# Side-chain substitutions in a nanobody against a Bilophila gp436 family protein

The target is a gp436 family protein from Bilophila: MAGVTVYATPDQLVALFGEDEMLTLAAGADGELDEARITAAIEWASSEADSYLSARYPTPISPVPPILTNVVGDIARYRLTGHNTLENEVILRRYEKAIEWLLRIAKGLADLPGQDAGGESGDGTDGVGITPGARDWT

The starting nanobody, numbered sequentially along its chain, is: EVQLVESGGGLVQAGGSLRLSCAASGSTSTPIISRWYRQAPGKQRELVASIELDGFTNYVDSVKGRFTISRDNAENTLYLQMNSLKPEDTAVYYCWDLRDGDDIDTYWGQGTQVTVSS

Backbone model:
Amino acid sequence: MAGVTVYATPDQLVALFGEDEMLTLAAGADGELDEARITAAIEWASSEADSYLSARYPTPISPVPPILTNVVGDIARYRLTGHNTLENEVILRRYEKAIEWLLRIAKGLADLPGQDAGGESGDGTDGVGITPGARDWT
Amino acid sequence: EVQLVESGGGLVQAGGSLRLSCAASGSTSTPIISRWYRQAPGKQRELVASIELDGFTNYVDSVKGRFTISRDNAENTLYLQMNSLKPEDTAVYYCWDLRDGDDIDTYWGQGTQVTVSS
């Protein structure tokens, strides 16, 4: 199957949040984890992340930095609340912070770790932020 | 500067309906996240409903099926339609949003009182 690139896996969400919380959010009729629902939430969260990241980076992001996996995990958990009683402040607050972080990336106020934002780096260029060779000095 | 102003609150009998509005001024940006919160006397402020830029909505269980959040992006206005009101819905209702303006900022309205009499 030509893969939808995602930034997290169901196993990673269970590792981040624990099986008890994941069952509360996403148990199927048989009382087991509903991996289809979890996968759909991860795909939605990864697509939302890409909508911000594509402003500065080629998407999909590869290799996937761990912070992006954590951010996508928080967004996916938030999406899963739409089928259960909305979890309180922790899920909402983590979602807000995830969106704020993605917005900062999109605006150039932060950089995605280990990625080149499409500009030549000047090795800590003092306050200029551009490479000398990138400007067309005539 | 962005200002959020709620309106549409008031006194209503149980079983009645109200429509709250939250008009934004000072920016033409569309909010990324918009929410209604409420605070009843002596209680902590609680989430009531949220709506995302893509139209995804979420509600607390106590209002699900009775309240509907919506947004008119052309009018820069957030709404909360409240049906089948109960005395337990009595609170000050606040709108809140997260905007991508000059900075990434959140804004609160000043609140509108909703009182549901039995």

All structures and binding effects described here are computed predictions, and none is measured.

## CDR1, CDR2 and CDR3 along the target helices

The first trial, binder substitution R35->W, brings a decline in predicted affinity from the starting design, which remains the parent. Binder R35 lies against target E96 and forms a salt bridge with it. Tryptophan cannot supply that charge, which may be why the variant has no reliable pose.

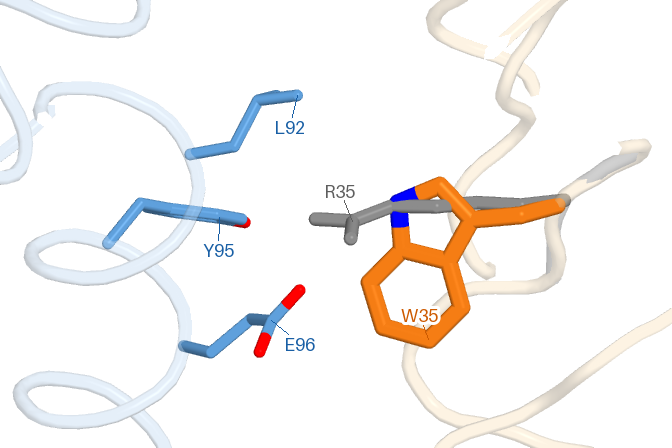
R35->W overlaid on the parent's pose, with the old side chain gray, the new one orange and target L92, Y95 and E96 blue. Only one of the repeated predictions is pictured each time, with dashes for its possible hydrogen bonds; the discussion ignores those that don't recur across predictions.

It seems that I33->M + F56->Y is unfavorable to predicted binding. In the parent, binder I33 rests on target Y95, and binder F56 on target Y78 and R79. The variant cannot be placed with confidence, so either contact may be the sensitive one.

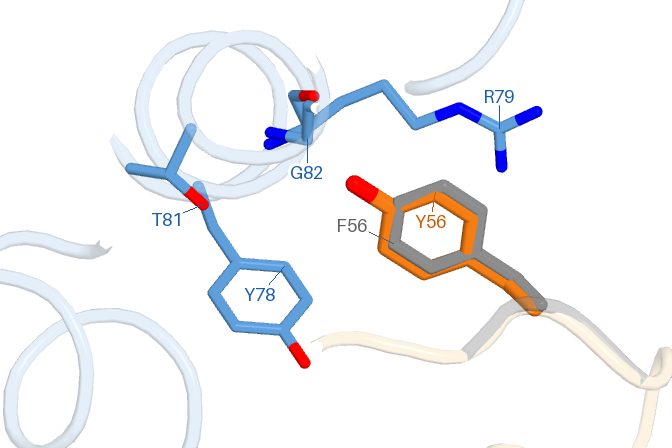
F56->Y overlaid on the parent's pose, near target Y78, R79, T81 and G82.

Modelled affinity following E52->D + I104->D turns out higher, and this variant becomes the parent. The shorter binder D52 keeps its hydrogen bond to target Y78 but releases Y95. Binder D104 only grazes target K107, where isoleucine covered L103, R104 and K107.

The pose also shifts: binder I32 meets target I99, binder I33 reaches target E96, and binder R35 hydrogen-bonds to the backbone of target L92, although binder L47 leaves target L86. The benefit may come from this repositioning.

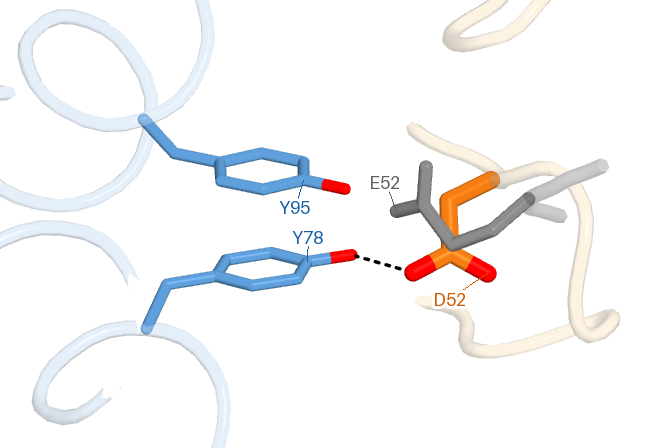
E52->D beside target Y78 and Y95.

D105->L is favorable for predicted binding and is carried forward. Binder D105 touches target L103 and pairs with K107, whereas leucine gives up the salt bridge to lie across L103, R104 and K107. The long aliphatic stems of these basic residues probably suit a nonpolar partner. Target L86 also regains binder L47 and forms a backbone hydrogen bond with binder Y59.

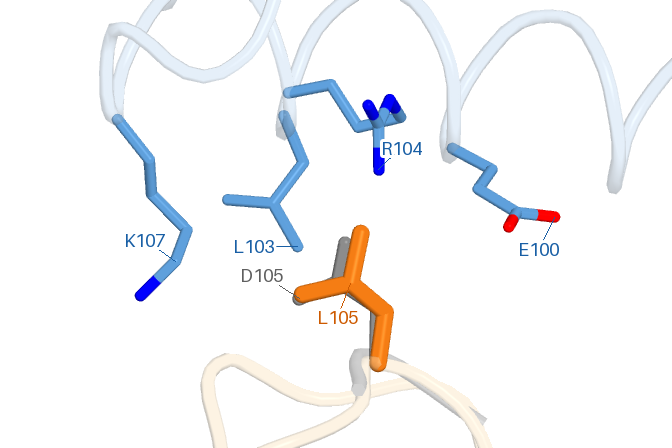
D105->L beside target E100, L103, R104 and K107.

Introducing I33->L + D100->W is expected to lower binding sharply, and no dependable pose emerges. Tryptophan removes the salt bridge from binder D100 to target K107, while leucine reshapes the side chain facing target Y95 and E96. Either could contribute.

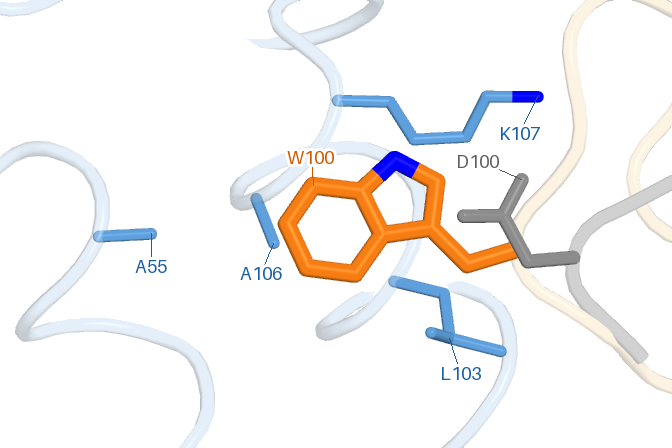
D100->W beside target A55, L103, A106 and K107.

For D100->P, the direction of predicted binding is downward. Binder D100 contacts target L103 and K107, but proline merely brushes L103, and binder N58 loses target L92. The missing salt bridge to K107 is a likely cause, though proline may also constrain the loop.

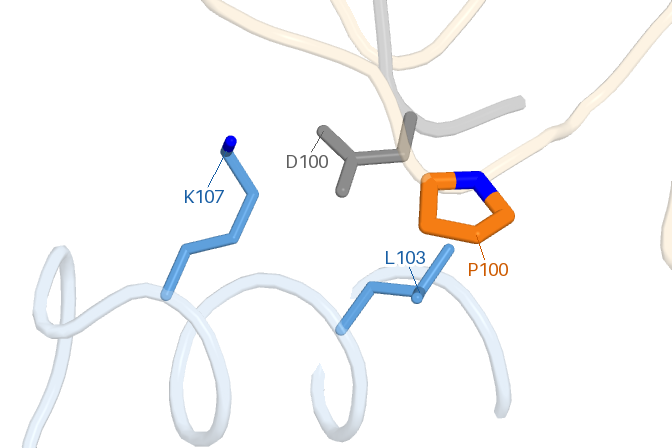
D100->P beside target L103 and K107.

I33->Y + W96->R brings a steep decline in computed affinity and leaves the pose uncertain. Binder I33 and W96 both lean on target E96, with I33 also meeting target Y95. Arginine might in principle pair with the glutamate, but crowding by tyrosine or loss of the indole surface may outweigh that attraction.

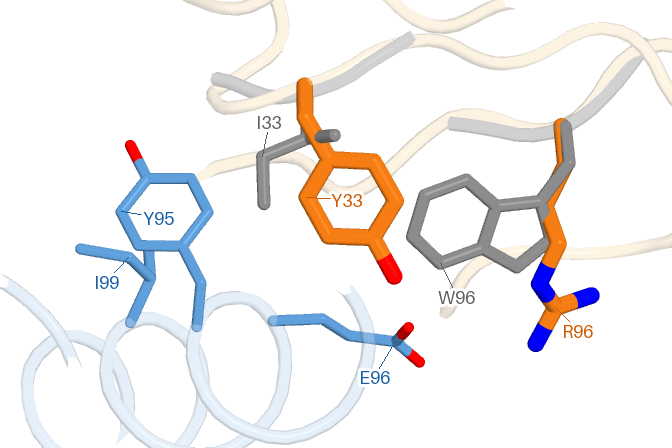
I33->Y + W96->R overlaid on the parent's pose, near target Y95, E96 and I99.

Placed in the parent, T57->I + L105->Y appears strongly unfavorable to modelled binding. Binder I57 loses threonine's faint contact with target G82 and H83, while binder Y105 keeps leucine's partners and adds target E100. Despite further packing gains elsewhere, binder R35 and N58 both lose their interactions with target L92, which may matter more.

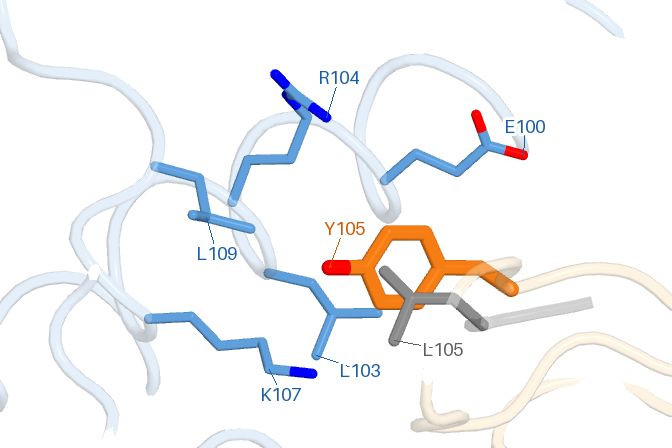
L105->Y beside target E100, L103, R104, K107 and L109.

## The surface around target Y78, L92 and E96

Predicted affinity following R35->M turns out much lower, with no trustworthy pose. Methionine is long and flexible, but it cannot reproduce arginine's salt bridge to target E96 or its hydrogen bond to the backbone of target L92. Together with the tryptophan trial, this suggests a need for the charged tip.

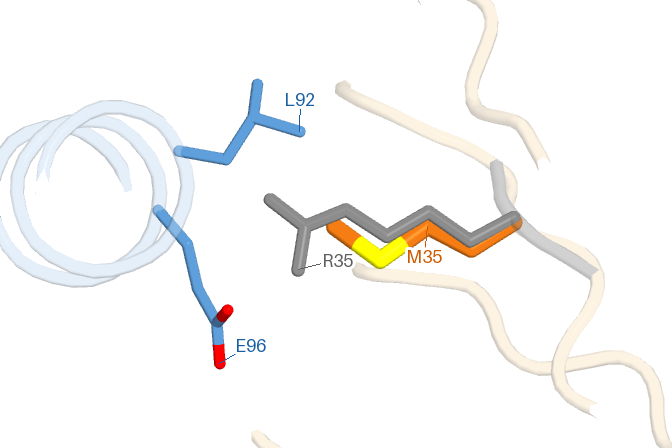
R35->M overlaid on the parent's pose, near target L92 and E96.

S50->R is very unfavorable for computed binding. Binder S50 has no stable target contact, whereas arginine hydrogen-bonds to target Y78 and lies against L92. It may intrude on its neighbors, since binder R35 loses its bond to L92, and binder D61 and W96 leave target T85 and E96, respectively.

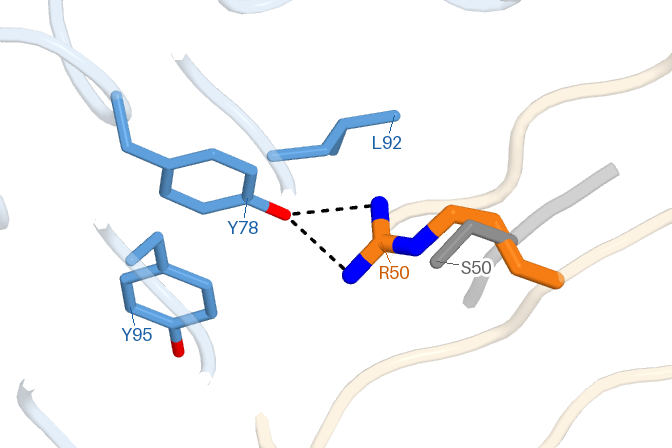
S50->R beside target Y78, L92 and Y95.

Introducing D52->E + L105->D, which restores two starting residues, is predicted to lower binding greatly. Binder E52 recovers target Y95 and pairs with R79, but approaches the like charge of target E48. Binder D105 trades broad packing for a salt bridge to target K107. The earlier single substitution already favors leucine there, so the share owed to glutamate is unclear.

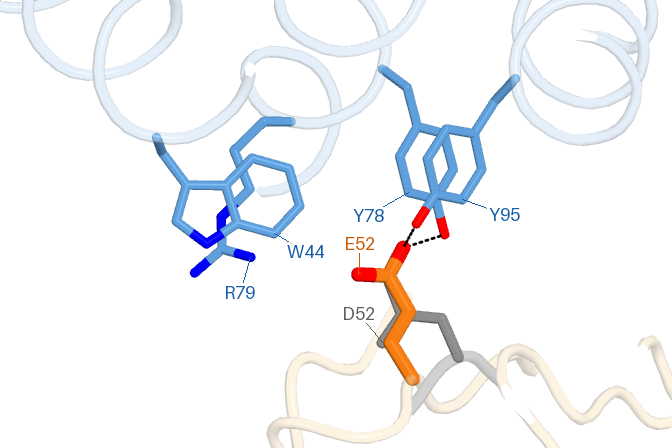
D52->E beside target W44, Y78, R79 and Y95.

## Target G82 to L86 and the neighboring helices

With N58->D, predicted binding moves steeply downward. Binder N58 rests on target L86 and L92. Aspartate leaves L92 and turns to target H83, T85 and L86, hydrogen-bonding to the latter two, while binder D61 loses T85. The new bonds may not repay the lost packing and the cost of partly burying a charge.

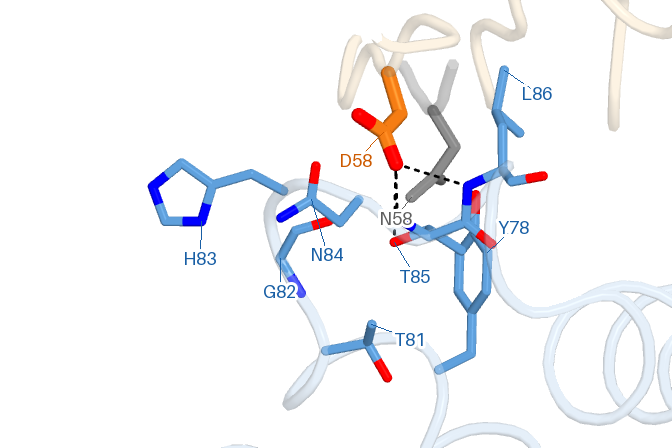
N58->D beside target Y78 and the stretch from T81 to L86.

Y59->W + L105->K produces a large decline in expected affinity, without a reliable pose. Binder Y59 bonds to target L86 through its backbone, which does not explain a side-chain preference. Lysine at binder position 105 would face target R104 and K107, making repulsion plausible but unproven.

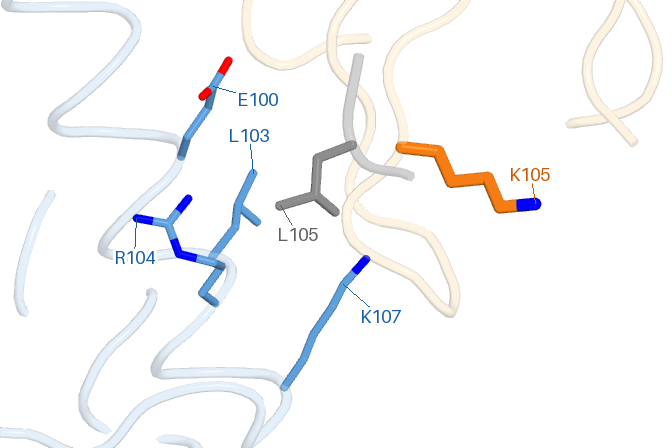
L105->K beside target E100, L103, R104 and K107.

It seems that L53->K + Y59->D is favorable to predicted binding, and both substitutions enter the parent. Binder K53 forms a salt bridge with target E48, where leucine had no lasting contact. Binder D59 retains the backbone bond to target L86, adds another to N84 and hydrogen-bonds to T85.

Binder T57 and N58 also gain bonds to the target backbone at N84 and G82, while binder L47 and D61 release target L86 and T85. Closer pairing of the two backbones and the new charge pair could each account for the gain.

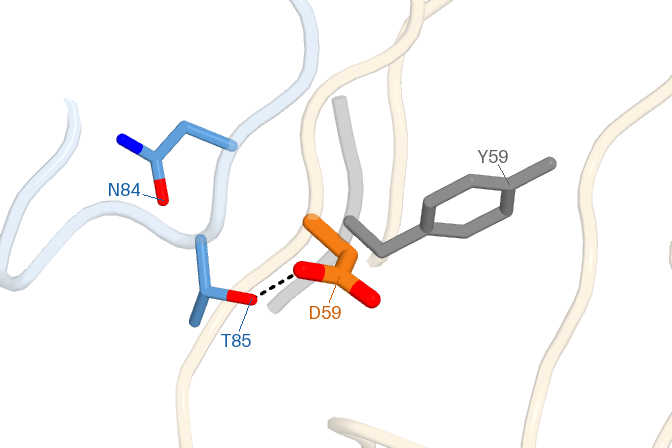
Y59->D beside target N84 and T85.

Computed affinity following R35->N + K53->I turns out far lower. Binder N35 still hydrogen-bonds to target E96 but no longer reaches L92, and binder I53 loses target E48. Both salt bridges thus disappear, and binder T57 loses bonds to target H83 and N84. New nonpolar contacts with target L92 and I99 apparently do not compensate.

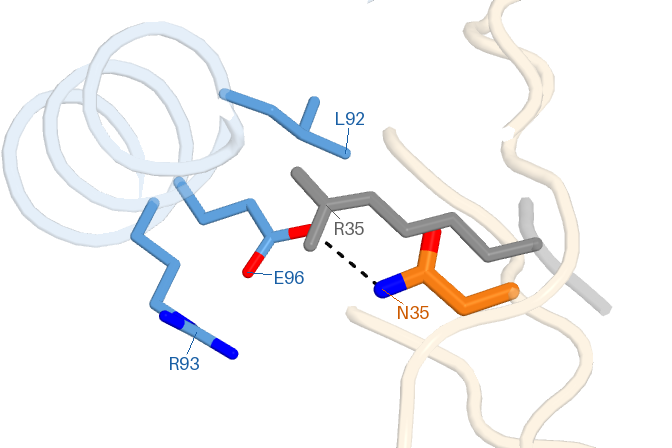
R35->N beside target L92, R93 and E96.

T57->P + D100->K is highly unfavorable for modelled binding, and the pose is unresolved. Proline lacks the hydroxyl and backbone NH of binder T57, which bonds to target H83 and N84. Lysine reverses the charge facing target K107. Either change could be disruptive.

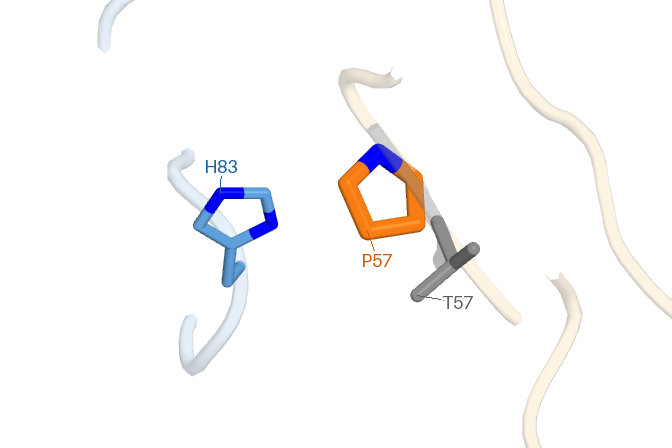
T57->P beside target H83.

Introducing N58->M + L105->E is expected to weaken binding substantially. Binder M58 adds packing against target Y78 and T81 but forfeits hydrogen bonds to the backbone of target G82 and N84. Binder E105 pairs with target K107 and loses R104, resembling the less favored aspartate. Both losses may count.

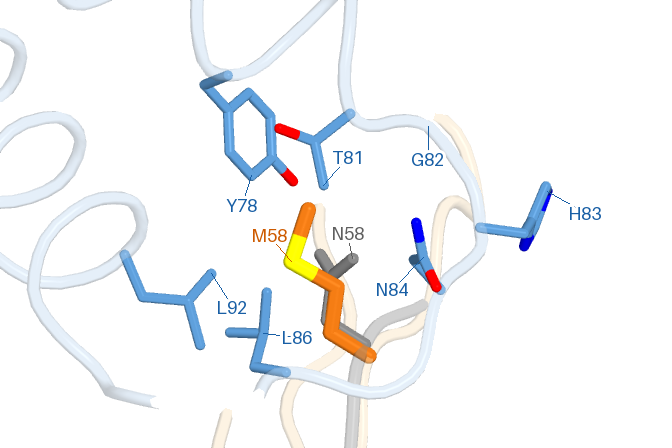
N58->M beside target Y78, T81, G82, N84, L86 and L92.

For I32->Y + I33->R, predicted binding moves sharply downward, and the variant cannot be positioned reliably. Binder I32 sits against target Y52 and I99, and binder I33 against target Y95 and E96. The larger replacements may not fit these sites.

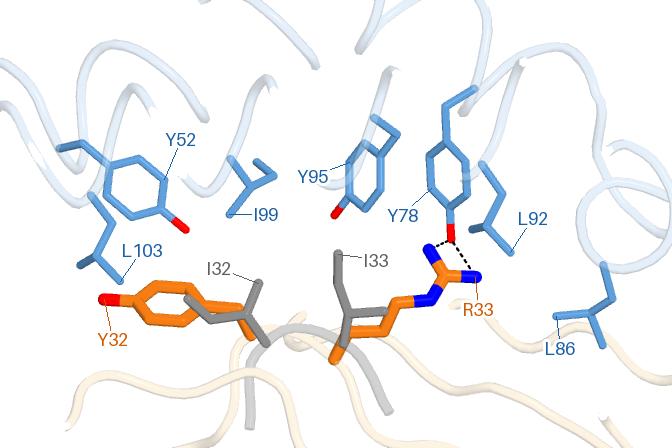
I32->Y + I33->R beside target Y52, Y78, L92, Y95 and I99.

## The interface as a whole

The best design carries E52->D + L53->K + Y59->D + I104->D + D105->L. It has a confidently modelled interface and is predicted to bind far better than the starting nanobody.

Its sequence is: EVQLVESGGGLVQAGGSLRLSCAASGSTSTPIISRWYRQAPGKQRELVASIDKDGFTNDVDSVKGRFTISRDNAENTLYLQMNSLKPEDTAVYYCWDLRDGDDDLTYWGQGTQVTVSS

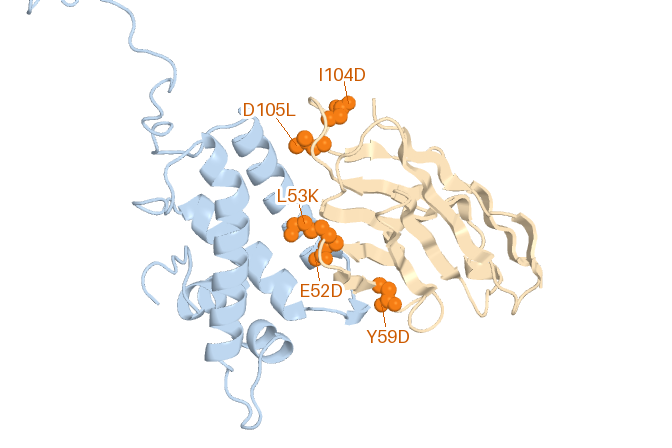
The final complex, with the target pale blue, the binder pale orange and side chains that differ from the start as orange spheres.

The predictions favor arginine at binder position 35, engaging target E96 and the backbone of L92. Around it, binder I32, I33 and W96 supply nonpolar packing, although they are varied only in paired substitutions. Toward target L103, R104 and K107, the preferred arrangement is aspartate at binder position 100 for the salt bridge and leucine at 105 for packing.

In CDR2, the favored combination is a short acid at 52 for target Y78, lysine at 53 for target E48, and small polar residues at 57 to 59 that hydrogen-bond along target G82 to L86. Binder position 58 does better as asparagine than as aspartate.

The predictions argue against replacing binder R35, placing arginine at 50, removing the acid at 100 or putting a charge at 105. Less certainly, they also disfavor enlarging binder residues 32 and 33. Added contacts appear to offer little when they displace the binder's existing hold on target L92 and E96.